The target is an SCP2 domain-containing protein from Gammaproteobacteria.

Target sequence: MLKKLREIAFKTLVENLGVPVNMLSRIEGDQPIAIELVGGEEIFISLNEKSIQTFVEIPLRDRRVLSLKAAKLMELIMSDEQVFLNTTKDKLIMLSEWEVNVATVERQLADKLTLFNKAVHYIKS

Starting nanobody binder, numbered sequentially along the chain: EVQLVESGGGLVQPGRSLTLSCAASGFTSSYTIDGWYRQAPGKQRELVAAISDDGTYYADSVKGRFTISRDNAKNSIYLQMNSLRPEDTALYYCARFEIDDDDNITIYWGQGTQVTVSS

Computed backbone of the complex, before any changes:
């Protein structure tokens, strides 16, 4: 499962979205796979026995950036009820977790990584 | 628990005006961004206007015709729609992006109010 997740992430981010190939940083048991995006943000992918979690921290110069961007961000994520948002003084945090389904896991992960990449690009633009 | 309830929709002729209202019930934390979104038949829901303590936003298709406002004391959000056009026909939703004192983000959606602009 973990090796297949790395292959899916590689295909989605590198082949489909053009993220540089050298971004996979760590594979070990229950440690997350980390993927560095062009802007320096990292998407983390964790697998437990029955679920996958994806997680990204997006740096904000000022949390008030959200006053300008939250409404459109809501538009971007509204179709996916499994995306949760949080913030700190200097970051927006996006997290999603869902149950593994062997028949759909490749598509679900690819869609989630695509969504997270779009959100990172939007917030940083 | 916050609930958002829209009202003020209806059938109107082109060129007329409507005011939509959104009543928010429940405790509001320290910072909110509120918005009106719309969904026409067969289309994706799109942002129309948004407001926070730091400013307003309008989609290009409604600038100069629509005005968003809110009354924080009444916990109500308004959309004044002037010079309505047939292409403004849609189900209009109120939404709130809330950042609470613990930096948790919660997104609330209303159920929508229909606006139909037709001769």
């Amino acid at each position: 499962m973990l090796k297949k997740l790395r292959e899916i992430a590689f295909k989605t981010l590198v082949e489909n979205l053009g993220v540089p190939v050298n971004m996979l940083s760590r594979i070990e048991g229950d440690q997350p796979i980390a993927i560095e995006l062009v802007g320096g943000e990292e998407i983390f992918i964790s697998l437990n026995e029955k679920s996958i979690q994806t997680f990204v921290e997006i740096p904000l110069r000022d949390r008030r950036v959200l006053s300008l961007k939250a409404a459109k961000l809501m538009e971007l994520i509204m179709s996916d009820e499994q995306v949760f948002l949080n913030t700190t003084k200097d970051k927006l945090i996006m997290l999603s977790e869902w149950e593994v389904n062997v028949a759909t896991v490749e598509r679900q992960l690819a869609d989630k990584l695509t969504l997270f990449n779009k959100a990172v690009h939007y917030i940083k633009s | 628990e916050v609930q958002l309830v829209e009202s003020g929709g209806g059938l109107v002729q082109p060129g007329r005006s409507l005011t939509l209202s959104c009543a928010a019930s429940g405790f509001t934390s320290s910072y909110t961004i509120d918005g009106w979104y719309r969904q026409a038949p067969g289309k994706q829901r799109e942002l129309v206007a948004a407001i926070s303590d730091d400013g307003t936003y309008y989609a290009d298709s409604v600038k100069g015709r629509f005005t968003i406002s809110r009354d924080n004391a009444k916990n109500s959000i308004y959309l004044q729609m002037n010079s309505l056009r047939p292409e403004d026909t849609a189900l209009y939703y109120c939404a709130r992006f809330e950042i609470d004192d613990d930096d948790n983000i919660t997104i609330y959606w209303g159920q929508g109010t229909q606006v139909t602009v037709s001769s």

All structures and binding outcomes here are predictions, with no experimental measurements behind them.

## Step 1: positions 99 and 103

Should the binder with Ile99→Ser and Asp103→Gln bind worse than the starting design, our first reference?

Result: Yes, it is predicted to bind far worse. In the reference's CDR3 loop, Asp103 forms a salt bridge with target Arg63 and a backbone hydrogen bond with target Thr87, while Ile99 grazes both. The variant cannot be placed reliably, so the lost charge is only a possible cause.

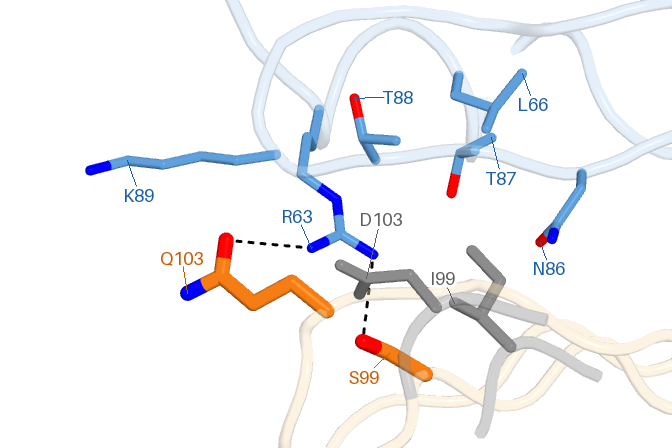
Asp103→Gln and Ile99→Ser near target Arg63 and Thr87, with old side chains gray, new ones orange and target residues blue. Throughout, dashed lines are the polar contacts of just the one model drawn; only those that persist from model to model count as bonds in the text.

## Step 2: positions 54 and 97

Is binding preserved, improved or reduced following Asp54→Glu and Phe97→Met?

Result: Predicted binding improves, and this becomes the reference. Glu54 rests against target Arg64 without the former salt bridge. Met97 keeps contact with target Ala70 and Met74 but not Leu85, and binder Tyr31 gains a hydrogen bond to target Ser67. Flexible methionine may fit this nonpolar patch better, though neither mutation is tested alone.

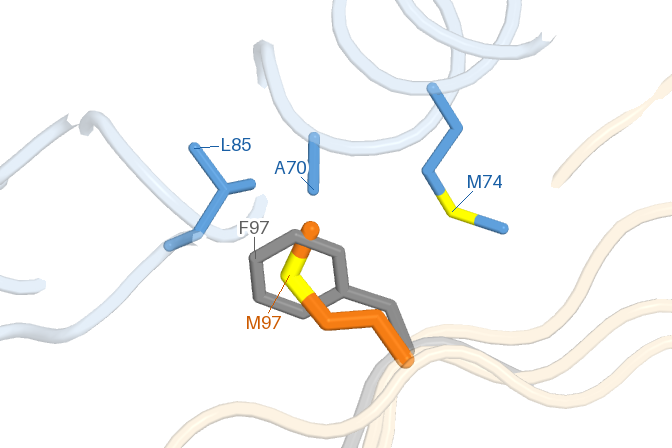
Phe97→Met beside target Ala70, Met74 and Leu85.

## Step 3: positions 54 and 107

What do Glu54→Gly and Ile107→Leu do to complex formation?

Result: It is predicted to be strongly disfavoured. Binder Glu54 and Ile107 touch target Arg64 and Met74 respectively in the reference, but the variant has no dependable binding mode. Glycine may loosen CDR2, or leucine's different branching may fit poorly.

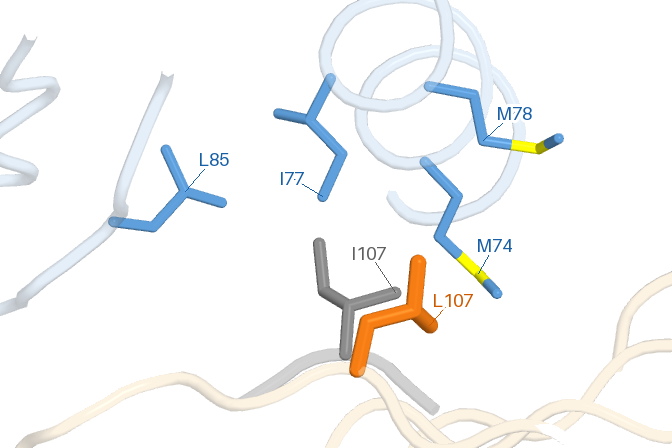
Ile107→Leu near target Met74, Ile77 and Met78.

## Step 4: positions 33 and 54

Do Ile33→Leu and Glu54→Trp strengthen or weaken the complex?

Result: They weaken the modelled complex. In CDR1, Leu33 trades target Ala70 for Ala71, while Trp54 still meets target Arg64. CDR3 gains contacts, but binder Tyr31 loses its hydrogen bond to target Ser67, suggesting a poorer fit along the helix.

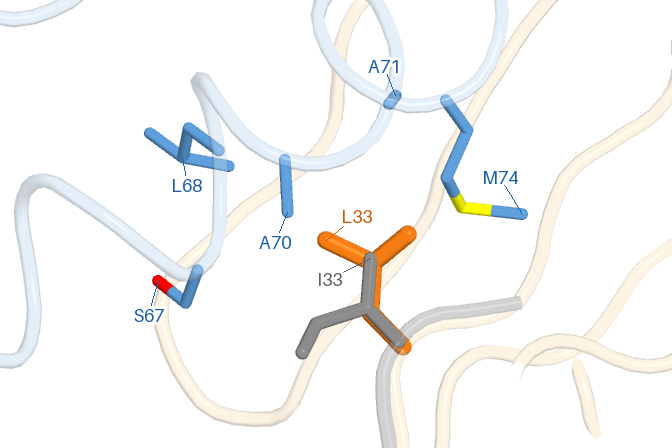
Ile33→Leu beside target Ser67, Ala70 and Ala71.

## Step 5: positions 50 and 104

How do Ala50→Trp and Asn104→Leu change affinity?

Result: They are predicted to lower it sharply, leaving no trustworthy complex. Binder Ala50 sits at the edge of contact with target Ala71, where tryptophan may not fit. Leucine's side chain also cannot reproduce the hydrogen bond from binder Asn104 to target Asn86.

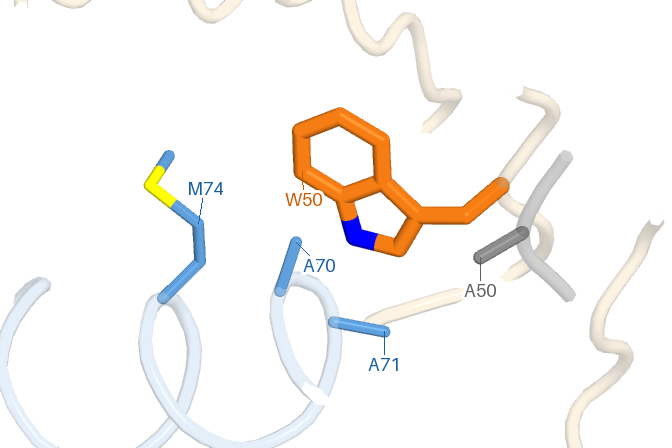
Ala50→Trp near target Ala70, Ala71 and Met74.

## Step 6: positions 105 and 107

Should the variant with Ile105→Leu and Ile107→Val bind worse than the reference?

Result: Yes, weaker binding is expected. Binder Ile105 lies along target Leu85, Asn86 and Thr87, whereas leucine reaches only Leu85. Val107 still meets target Met74. Isoleucine, branched close to its backbone, may suit the target's strand better at position 105.

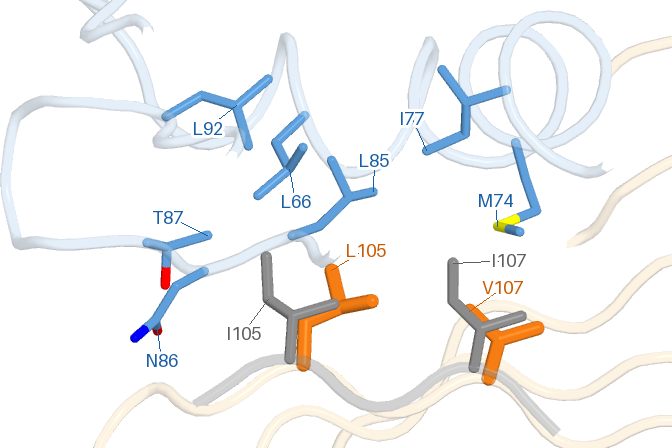
Ile105→Leu and Ile107→Val with target Met74 and Leu85 to Thr87.

## Step 7: positions 54 and 103

Is binding preserved, improved or reduced following Glu54→Val and Asp103→Ile?

Result: Computed binding is greatly reduced, and the binder's placement becomes uncertain. The replaced acids face target Arg64 and Arg63 respectively, so removing both negative charges plausibly costs attraction to this basic patch.

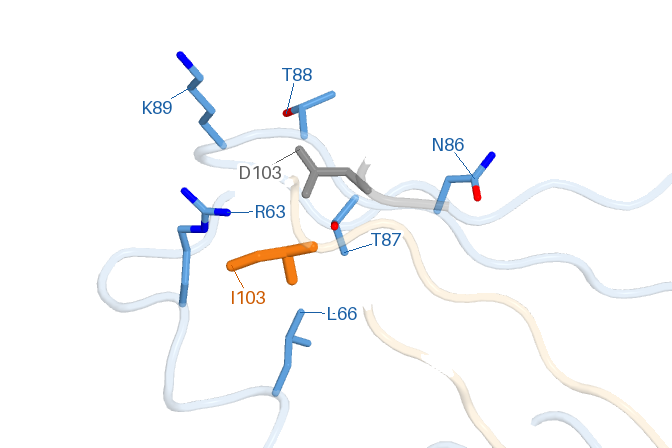
Asp103→Ile near target Arg63 and Thr87.

## Step 8: positions 103 and 105

What do Asp103→Ala and Ile105→Ser do to complex formation?

Result: It is predicted to be heavily disfavoured. Ala103 keeps the backbone bond to target Thr87 but loses the salt bridge to target Arg63. Ser105 exchanges packing along the strand for a hydrogen bond to the backbone of target Leu85, apparently too little compensation.

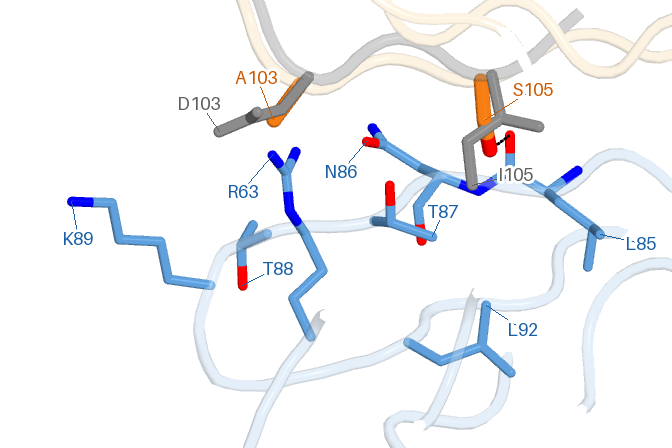
Asp103→Ala and Ile105→Ser with target Arg63, Leu85 and Thr87.

## Step 9: positions 50 and 105

Do Ala50→Met and Ile105→Ser strengthen or weaken the complex?

Result: They are predicted to weaken it severely, and no convincing arrangement emerges. Methionine may crowd target Ala71, while serine again removes the nonpolar side chain covering target Leu85 to Thr87.

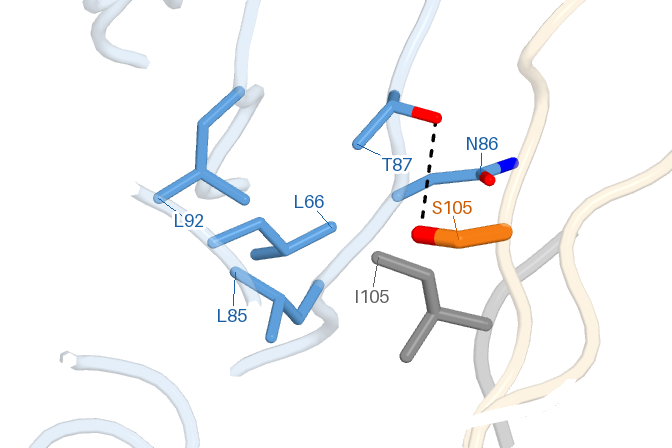
Ile105→Ser beside target Leu85, Asn86 and Thr87.

## Step 10: positions 32 and 33

How do Thr32→Leu and Ile33→Ala change affinity?

Result: They raise predicted affinity, and both pass into the reference. Leu32 reaches target Leu66, where threonine had no lasting contact, and Ala33 only brushes target Ala70. The binder shifts: its Tyr37 hydrogen bond moves from the backbone of target Ala71 to that of Met74, and its Ser52 bonds to the backbone of target Ser67. Less bulk at position 33 may permit this reseating.

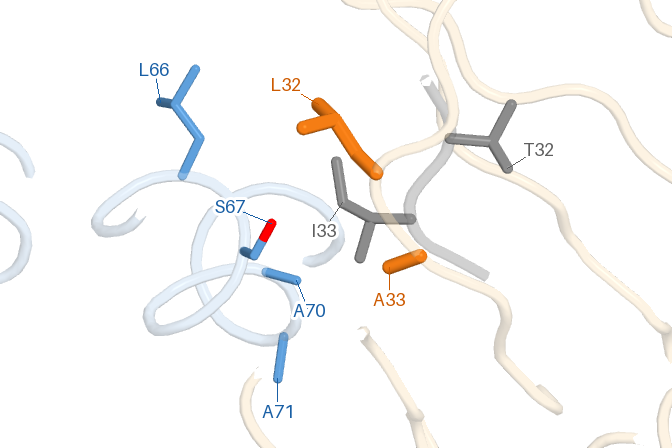
Thr32→Leu and Ile33→Ala near target Leu66, Ser67 and Ala70.

## Step 11: positions 32 and 99

Should the variant with Leu32→Lys and Ile99→Leu bind worse than the reference?

Result: Yes, far worse by prediction, with no reliable geometry to inspect. Lysine would bring a charge toward the nonpolar target Leu66, and Leu99 may disturb the contact with target Thr87. Either could be responsible.

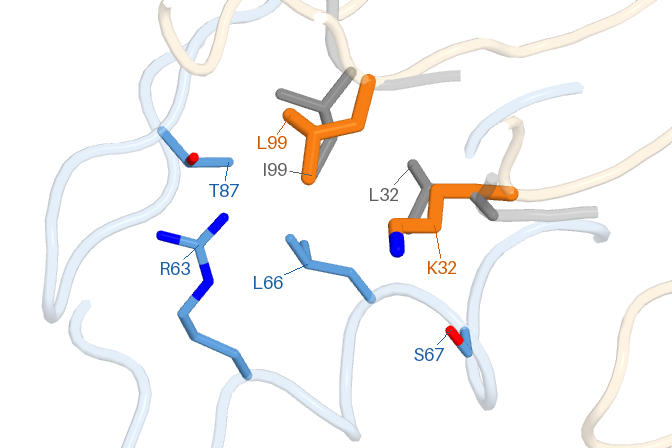
Leu32→Lys and Ile99→Leu near target Leu66 and Thr87.

## Step 12: positions 29 and 55

Is binding preserved, improved or reduced following Ser29→Phe and Gly55→Ser?

Result: Modelled binding improves, making this the reference. Unlike glycine, Ser55 hydrogen-bonds to the backbone of target Ser67 and Leu68. Binder Ser52 and Glu54 add bonds to target Ser67, although Glu54 leaves target Arg64. Position 29 makes no stable contact before or after, so the CDR2 network is the likelier, though unproven, explanation.

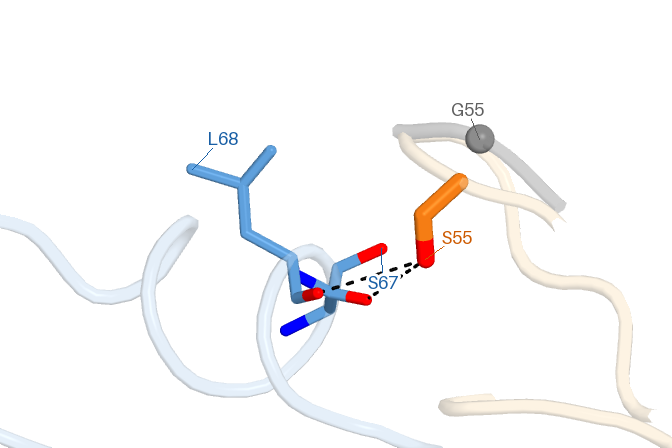
Gly55→Ser beside target Ser67 and Leu68.

## Step 13: positions 33 and 103

What do Ala33→Ile and Asp103→Gln do to complex formation?

Result: It is predicted to be disfavoured. Gln103 retains the main-chain bonds to target Asn86 and Thr87, and this reference has no salt bridge there to lose. Ile33 presses on target Ala71, displacing binder Ala50's contact, and binder Tyr37 loses its hold on target Met74. Bulk at position 33 seems the more plausible cause.

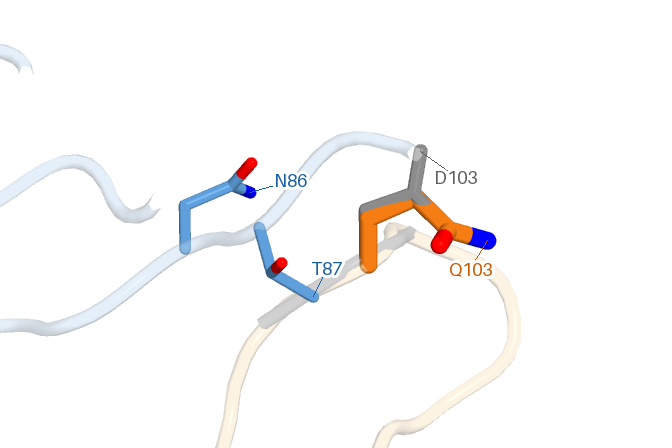
Asp103→Gln beside target Asn86 and Thr87.

## Step 14: positions 97 and 105

Do Met97→Trp and Ile105→Trp strengthen or weaken the complex?

Result: They greatly weaken the computed complex. Trp105 reaches widely, including to target Ala70 and Leu73, which binder position 97 gives up. Binder Tyr37, Ser52 and Glu54 lose hydrogen bonds, suggesting that the large rings push other parts of the interface out of place.

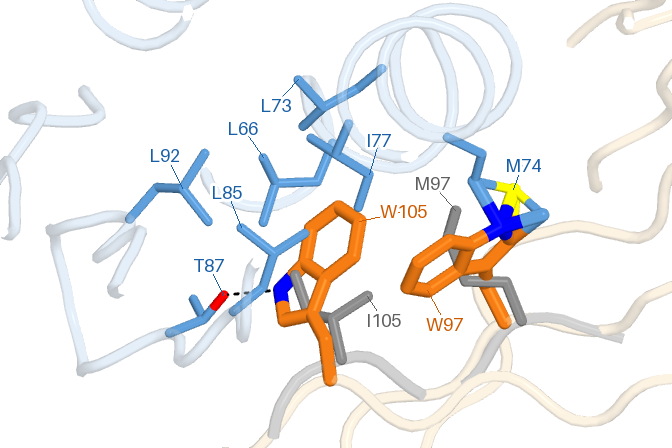
Met97→Trp and Ile105→Trp among target Leu66, Leu73, Met74 and Leu85.

## Step 15: positions 33 and 34

How do Ala33→Ile and Asp34→Phe change affinity?

Result: They are expected to lower it. Ile33 contacts target Ala70 and Ala71, while Phe34 loses aspartate's faint contact with target Met74. As in step 13, binder Tyr37 loses its bond to target Met74 and binder Ala50 leaves target Ala71, again suggesting that isoleucine hinders the shifted fit.

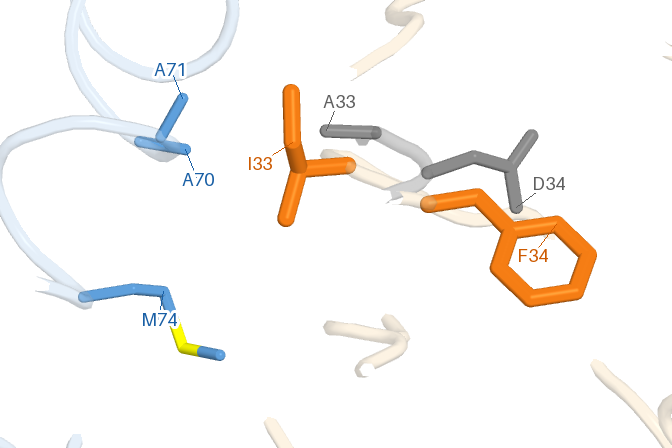
Ala33→Ile and Asp34→Phe near target Ala70, Ala71 and Met74.

## Step 16: positions 102 and 107

Should the variant with Asp102→Tyr and Ile107→Val bind worse than the reference?

Result: No, predicted binding is about the same, and the reference stays. Tyr102 keeps the bond to target Asn86, presumably because it uses the binder's main chain. Val107 loses target Met74 but still touches target Ile77.

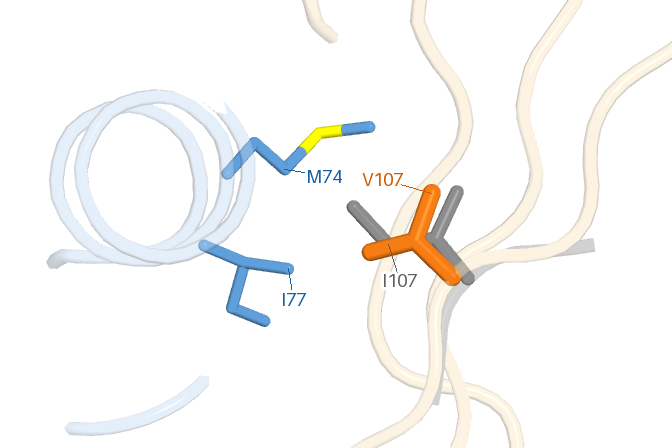
Ile107→Val beside target Met74 and Ile77.

## Step 17: positions 54 and 107

Is binding preserved, improved or reduced following Glu54→Gln and Ile107→Met?

Result: It is preserved in the prediction, and neither mutation is kept. Gln54 maintains the contacts with target Ser67 and Leu68, as Met107 does with target Met74 and Ile77. The charge at position 54 appears dispensable in this arrangement.

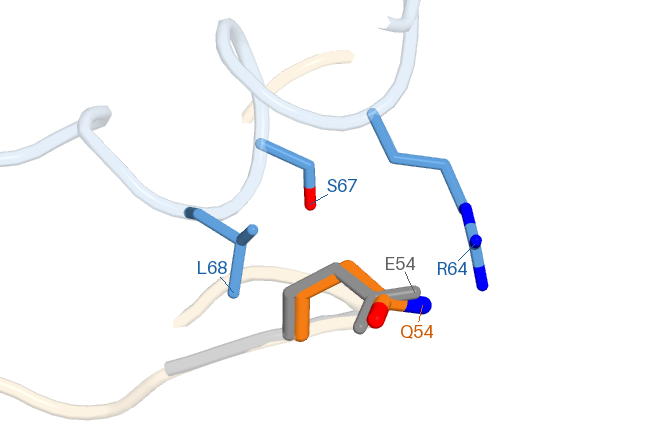
Glu54→Gln near target Arg64, Ser67 and Leu68.

## Step 18: positions 103 and 104

What do Asp103→Glu and Asn104→Ser do to complex formation?

Result: It is predicted to be essentially unaffected, so the reference stands. Glu103 keeps the backbone bond to target Thr87, but binder positions 102 to 104 lose their bonds to target Asn86. A new salt bridge between binder Glu54 and target Arg64 may compensate.

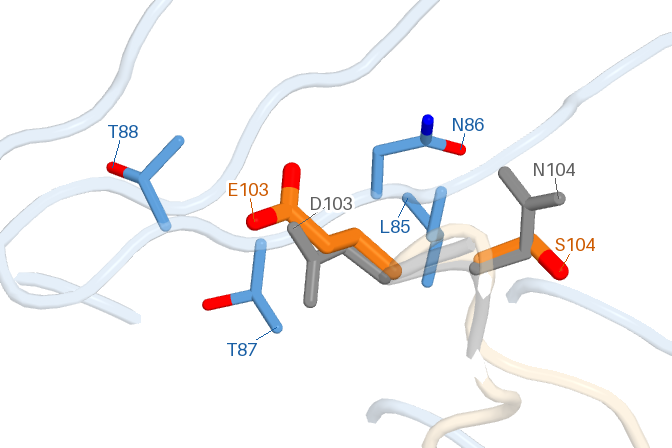
Asp103→Glu and Asn104→Ser along target Leu85 to Thr88.

## What the target wants

The best design comes from step 12 and is predicted to bind far better than the start. It carries Ser29→Phe, Thr32→Leu, Ile33→Ala, Asp54→Glu, Gly55→Ser and Phe97→Met.

Final sequence: EVQLVESGGGLVQPGRSLTLSCAASGFTFSYLADGWYRQAPGKQRELVAAISDESTYYADSVKGRFTISRDNAKNSIYLQMNSLRPEDTALYYCARMEIDDDDNITIYWGQGTQVTVSS

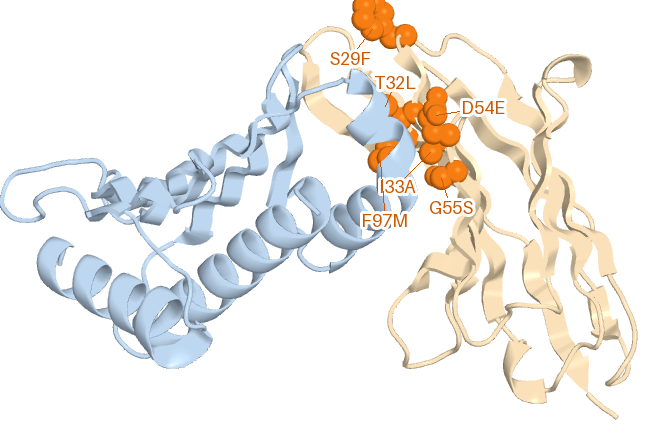
The final complex, with the target pale blue, the binder pale orange and side chains that differ from the start as orange spheres.

Because mutations come in pairs, preferences at single positions are inferences. The predictions favour nonpolar cover for the target's helical face from Ala70 to Met78. Binder framework residues Tyr37, Leu47 and Trp109 help supply it, together with Met97 and a medium-sized side chain at 107, where isoleucine, valine and methionine all serve in the final arrangement.

Along the target strand from Leu85 to Thr87, they favour main-chain hydrogen bonds from CDR3, with isoleucine at binder positions 99 and 105. Binder positions 102 to 104 tolerate some change, though an acid is the safest choice at 103. Near target Ser67 and Leu68, they favour small hydrogen-bonding side chains at binder positions 52 and 55, with glutamate or glutamine at 54. Leucine at 32 and alanine at 33 and 50 appear to let the binder settle against the helix.

The predictions argue against added bulk at binder positions 33 and 50, lysine at 32, serine or leucine at 105, paired tryptophans at 97 and 105, and nonpolar replacements for the acids at 54 and 103.